The binder covered a mostly helical face of serine O-acetyltransferase, where hydrophobic side chains lay between lysines and arginines. All structures and outcomes here were computed, with effects on binding predicted from modelled interfaces rather than measured.

Target sequence: MIRSKSELKSILFQEGCKYISANLKNRIIRKFTSEISYEIFRFQSSLRRAEYHSNKNSIYHKVAYILSRRKYNRLGRRLNIEIYDGCFKPGLKIYHSSGIVVHGKAIIGSGCNLHGNNCIGNNGIDDKVPVLGDNVTLGVGAKIIGNVTIANNTTIGANSVVIRSILEEGTIVAGAPARKIG

Starting minibinder: SELLDRLEAFLEKNPRPRNAKTVEAVRQYIRDNPDATGIEFMDPFVFLFRGDKAVEMYDLDDDD

Computed backbone of the complex, before any changes:
């Protein structure tokens, strides 16, 4: 929950710094790729604006919430990103928008890194969803499915499928089903 | 200054007639912070840098 405009600005600054660079070499490369990371951050900033408006009682905030949600849904459709407001604590970085689906009830800690083609959701049998700690990294194609808890600083390798809890911090897993590898 | 020139060039291509207060706040920041070395744009956001470090950000679509 984002309680003030100052808190919203702080979160947007923190997250925006993960997408922007002053480095001249990166500026040249970024011209080719900047539209994608630009649009990703526009999507992400719309999630944060929705979170700022979502728990306030004025008609202004209710309308602003609906508009913010409409905006991130429209951008999400274009980017192949289905993420809802309230799921991620601050510090989210989305590296690639190659199909990302996160269940609206999922709870993800601060500093999450999504490398693209990720799923965080239920198993289709019950309504239980994953709970992720802080600084969790999902490699490209990584999936986390079902009633699982993922400890802080966990790294999930590319194309891995996590169907069991990972309770030791700093664990590196890979495979389908995912197993500890470091 | 070079930063003001870049800001004005950006605004020429991306006008913000309804957000004049925020645009002026960016101009004032640049005037007040001569140690700022860079300005970069991720529309509607403006980031100010000291070296490689982002030190301030403005949302040019802020509806204050």
């Amino acid at each position: 929950m984002i309680r003030s405009k100052s808190e919203l600005k702080s979160i947007l600054f923190q997250e925006g710094c993960k997408y922007i660079s002053a480095n001249l070499k990166n500026r040249i490369i970024r011209k080719f790729t900047s539209e994608i990371s630009y649009e990703i951050f526009r999507f992400q900033s719309s999630l944060r604006r929705a979170e700022y408006h979502s728990n306030k009682n004025s008609i202004y905030h209710k309308v602003a919430y609906i508009l913010s949600r409409r905006k991130y849904n429209r951008l999400g459709r274009r980017l192949n990103i289905e993420i809802y407001d309230g799921c991620f604590k601050p510090g989210l970085k989305i590296y690639h928008s190659s199909g990302i689906v996160v269940h609206g009830k999922a709870i993800i800690g601060s500093g999450c890194n999504l490398h693209g083609n990720n799923c965080i959701g239920n198993n289709g049998i019950d309504d239980k969803v994953p709970v992720l700690g802080d600084n969790v990294t999902l490699g490209v194609g990584a999936k986390i499915i079902g009633n699982v808890t993922i400890a802080n600083n966990t790294t999930i390798g590319a194309n891995s499928v996590v169907i069991r809890s990972i309770l030791e911090e700093g664990t590196i897993v890979a495979g389908a089903p995912a197993r500890k590898i470091g | 200054s070079e930063l003001l020139d870049r800001l004005e060039a950006f605004l020429e291509k991306n006008p913000r007639p309804r957000n004049a207060k925020t645009v002026e706040a960016v101009r004032q920041y640049i005037r007040d912070n001569p140690d700022a070395t860079g300005i970069e744009f991720m529309d509607p956001f403006v980031f100010l840098f000291r070296g490689d470090k982002a030190v301030e950000m403005y949302d040019l679509d802020d509806d204050d």

The binder laid its three strands across the target's L12, F13, G16, I20, Y38 and F41, while its acidic residues reached toward the target's K5, K9, R27, R30 and R49. This design was the first reference, and each mutant was built from, and compared with, the best design up to that point.

The first mutant, M to Q at position 42, ranked far worse. In the binder's first strand, the methionine had nestled among the target's G16, Y19, I20, Y38 and F41, of which the glutamine kept only I20 and Y38. The two side chains are similar in length, so a polar amide was probably a poor match for this hydrophobic hollow.

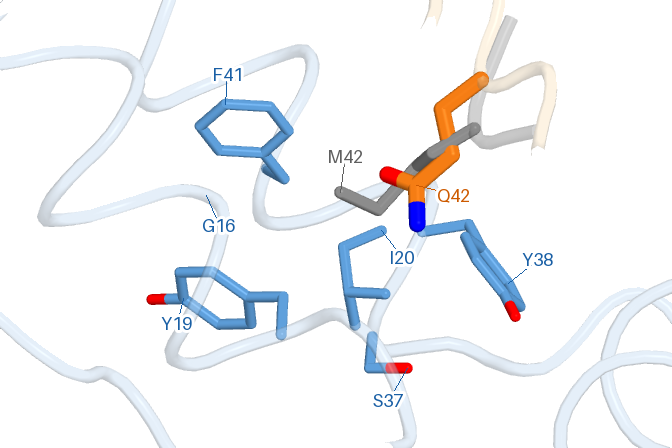
M to Q at position 42 near the target's G16, Y19, I20, Y38 and F41, with the old side chain gray, the new one orange and target residues blue. Only one of the repeated predictions is pictured each time, with dashes for its possible hydrogen bonds; some don't hold up in repeat predictions, and the text doesn't count them.

M to Y at position 57, in the third strand, also ranked far worse. The tyrosine kept the methionine's backbone hydrogen bond to the target's K9 and its contacts with L12 and F13, and leaned against K9 as well. The contacts did not explain the drop, though a rigid ring may have fitted less comfortably than a flexible chain.

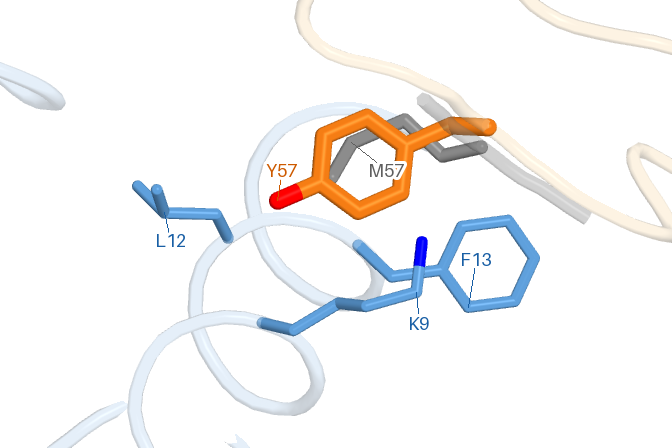
M to Y at position 57, with the target's K9, L12 and F13.

With L to I at position 48, the ranking was essentially unchanged. Neither side chain at this second-strand position made lasting contact with the target, which probably left the interface indifferent to the swap. The leucine stayed.

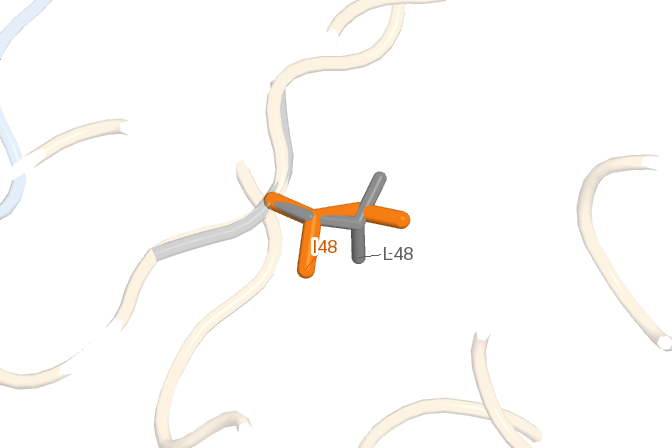
L to I at position 48, with no target residue near enough to be drawn.

Changing A to F at position 54 gave a mutant that ranked far worse. The third-strand alanine had rested against the target's F13, and the ring extended that contact to C17. Elsewhere, the binder's E40 lost its contact with the target's I20 and its salt bridge to R30, suggesting that the added bulk disturbed how the sheet sat.

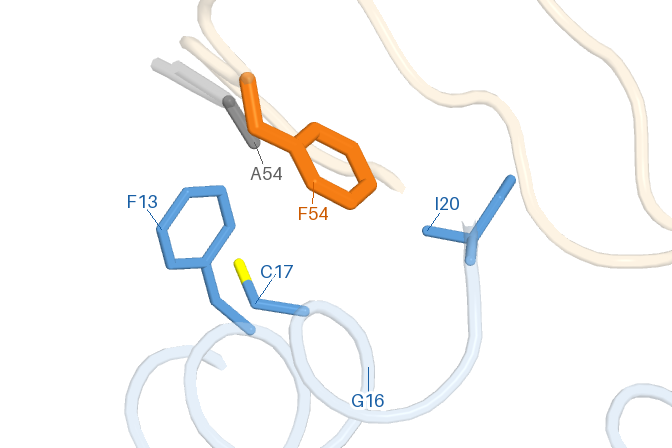
A to F at position 54, with the target's F13, G16, C17 and I20.

D to W at position 64, the binder's last residue, ranked better. The aspartate had touched only the target's K5, forming a salt bridge with it, whereas the tryptophan lay across K5, K9 and L12. The binder's D62 also gained a salt bridge to the target's R49. Lysine stems are hydrocarbon, and together with the leucine they plausibly made a good bed for an indole ring. This mutant became the reference.

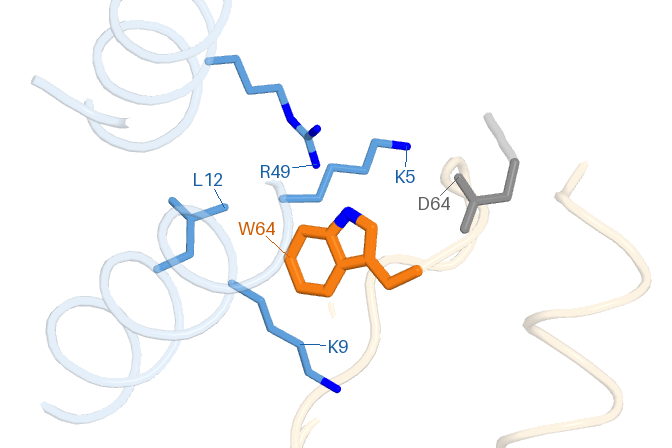
D to W at position 64, with the target's K5, K9, L12 and R49 and the old binder laid onto the new pose.

Next came E to D at position 56, in the third strand, which ranked worse. The salt bridge to the target's K9 survived, but the binder's W64 lost touch with L12 and its D63 lost a salt bridge to K5. Holding the lysine with a shorter side chain may have unsettled the nearby tail.

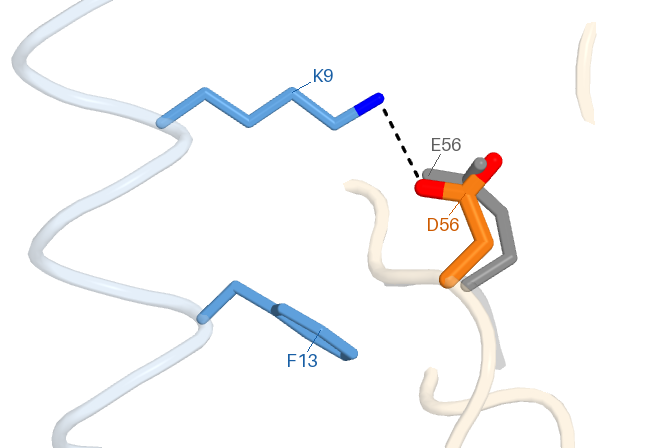
E to D at position 56, with the target's K9 and F13.

The mutant with F to G at position 47 ranked far worse, and it could not be placed reliably on the target. The second-strand phenylalanine had covered the target's F13, G16 and I20, filling the space that a glycine leaves on a helix surface. Removing the ring presumably emptied that space and may also have loosened the strand.

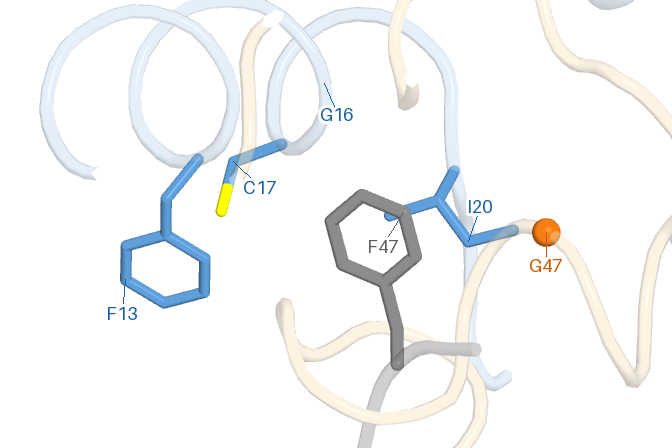
F to G at position 47, laid onto the earlier design's pose, with the target's F13, G16, C17 and I20.

F to L at position 41 ranked far worse too. This first-strand phenylalanine had only grazed the target's I20 and Y38, and the leucine made no persistent contact. However, the binder's M42 lost the target's G16 and Y19, and the binder's F45 lost L12. The ring may therefore have mattered indirectly, by holding its neighbors in place.

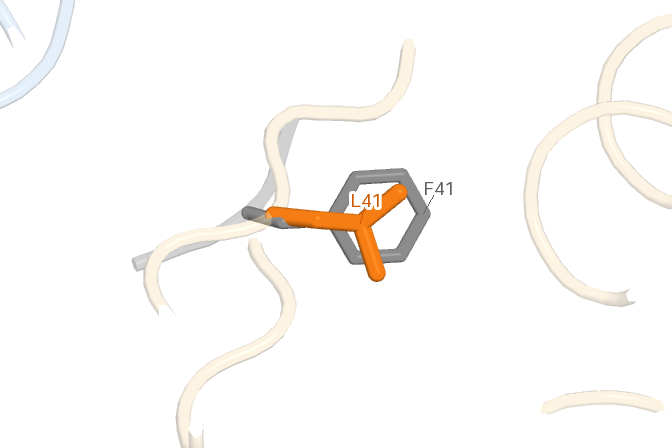
F to L at position 41, with no target residue within drawing range.

Substituting F to T at position 45 produced a far worse ranking. In the second strand, the phenylalanine had spanned the target's L12, F41 and S45, while the threonine reached only F41. The whole binder shifted, gaining some contacts and losing others. A small polar side chain seemed unable to fill the patch.

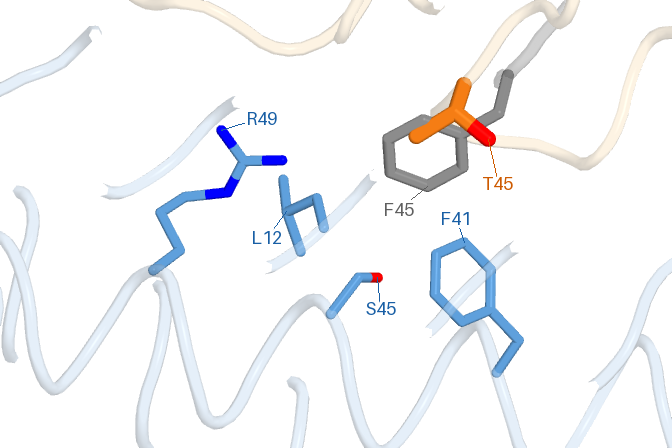
F to T at position 45, with the target's L12, F41, S45 and R49.

F to M at position 45 ranked worse. The methionine likewise touched only the target's F41, and the binder's tail suffered, with W64 losing K9 and L12 and D62 losing its bridge to R49. Hydrophobic character alone apparently could not replace the flat ring.

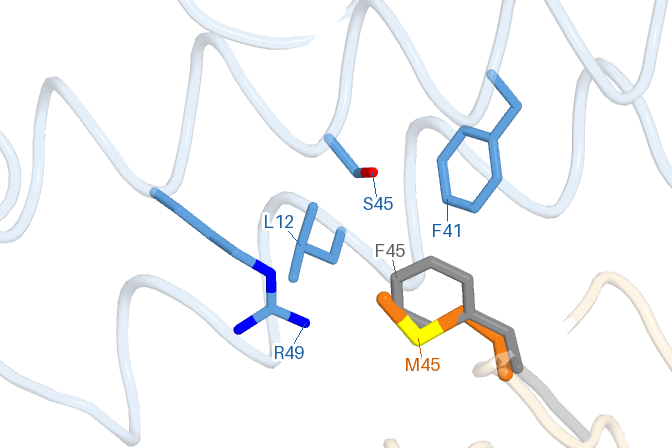
F to M at position 45, with the target's L12, F41, S45 and R49.

For A to Y at position 54, the ranking was far worse. The tyrosine touched the target's F13, C17 and I20 and hydrogen-bonded to the backbone of the latter two. Meanwhile, the binder's F45 lost the target's L12, its F49 lost I20, and its E56 lost the bridge to K9. As with phenylalanine here, a large ring appeared to win local contacts at the expense of the wider fit.

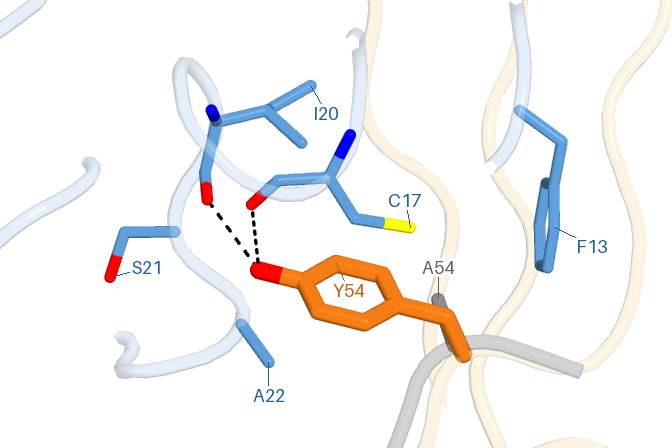
A to Y at position 54, with the target's F13, C17, I20, S21 and A22.

F to M at position 47 ranked far worse. The methionine retained the target's F13, G16 and I20 and added C17, but the binder's M42 lost G16, its F45 lost L12, and its M57 lost the backbone hydrogen bond to K9. Taken with the glycine mutant, this suggested that the ring's shape helped seat the whole sheet.

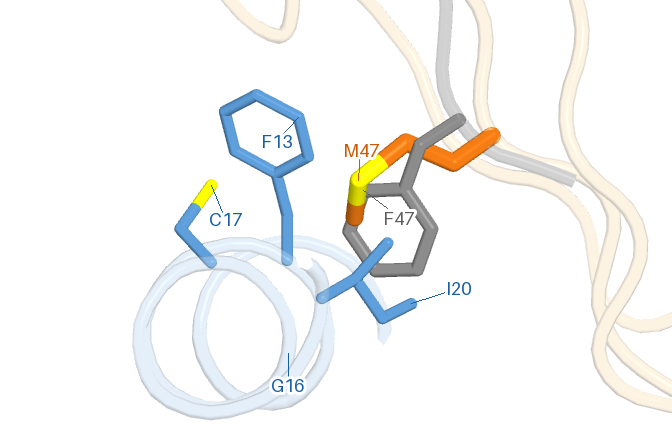
F to M at position 47, with the target's F13, G16, C17 and I20.

The mutant carrying E to Q at position 56 ranked better. The glutamine gave up the salt bridge to the target's K9 and merely brushed F13. The binder's M57 lost its backbone hydrogen bond to K9, and its F45 lost L12. In the tail, though, W64 gained a backbone hydrogen bond to K9, and D63 traded its salt bridge with K5 for a backbone hydrogen bond. Neutralizing position 56 may have freed K9 to engage the tail, which neither acid allowed. This became the reference, carrying both Q56 and W64.

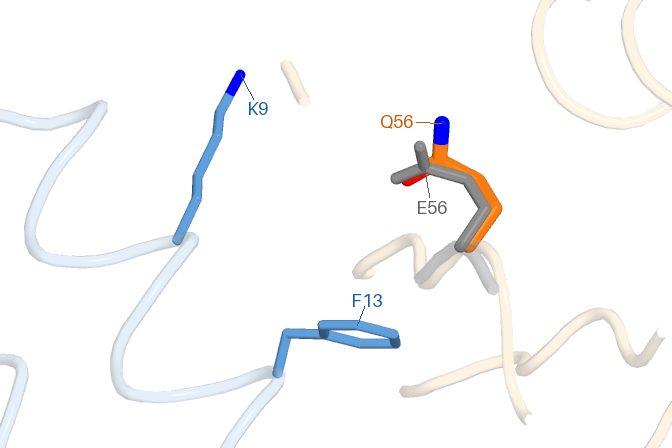
E to Q at position 56, with the target's K9 and F13.

Reverting W to D at position 64 ranked far worse. The aspartate restored the salt bridge to the target's K5 but lost the tryptophan's contacts with K9 and L12, including the backbone hydrogen bond. The binder's D62 also let go of R49, and D63 lost its hydrogen bond to K5, supporting the idea that the indole anchored the tail.

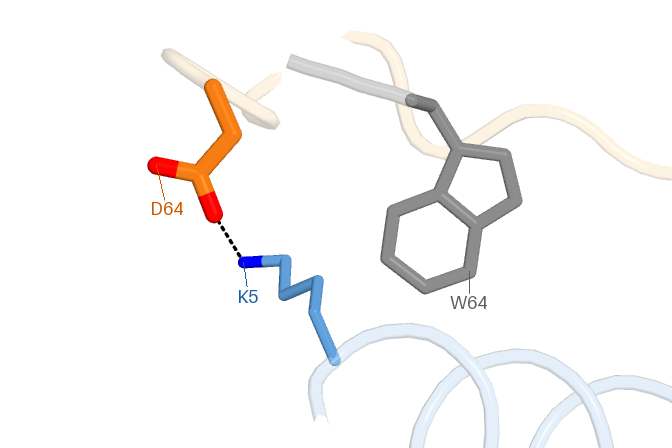
W to D at position 64, with the target's K5 and the old binder laid onto the new pose.

F to W at position 45 ranked far worse. The tryptophan kept the target's F41 and S45 and added R42, but the binder's M42 lost G16 and its D63 lost the hydrogen bond to K5. With threonine and methionine also falling short, the site seemed to suit a ring of phenylalanine's size.

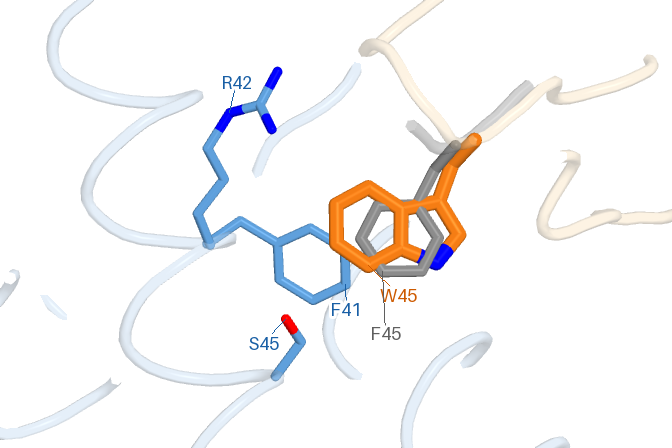
F to W at position 45, with the target's F41, R42 and S45.

The best design overall combined D to W at position 64 with E to Q at position 56. It ranked better than the start, and its interface was predicted with confidence.

Final minibinder: SELLDRLEAFLEKNPRPRNAKTVEAVRQYIRDNPDATGIEFMDPFVFLFRGDKAVQMYDLDDDW

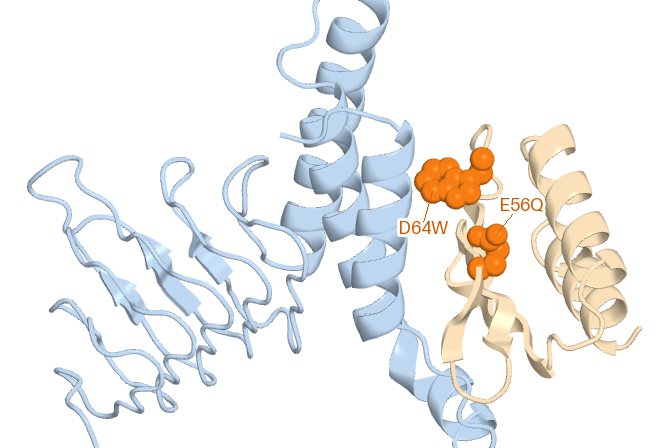
The final complex, with the target pale blue, the binder pale orange and the substituted side chains at positions 56 and 64 as orange spheres.

For this target, the predictions favored a closely fitted hydrophobic core on the binder: methionine at 42 in the hollow by the target's Y19 and Y38, phenylalanine at 47 over G16, phenylalanine at 45 against the target's F41 and S45, and methionine at 57 on L12 and F13. They also favored a small side chain at binder position 54 and phenylalanine at 41, probably as support. At the edge, they preferred tryptophan at 64 across the target's K5, K9 and L12, and neutral glutamine at 56. The binder's salt bridges from E40, D59 and D62 remained but were never tested directly. The predictions argued against putting polar residues in the core, shrinking or enlarging its rings, adding rings at 54 or 57, and assuming that an acid is the best partner for every target lysine.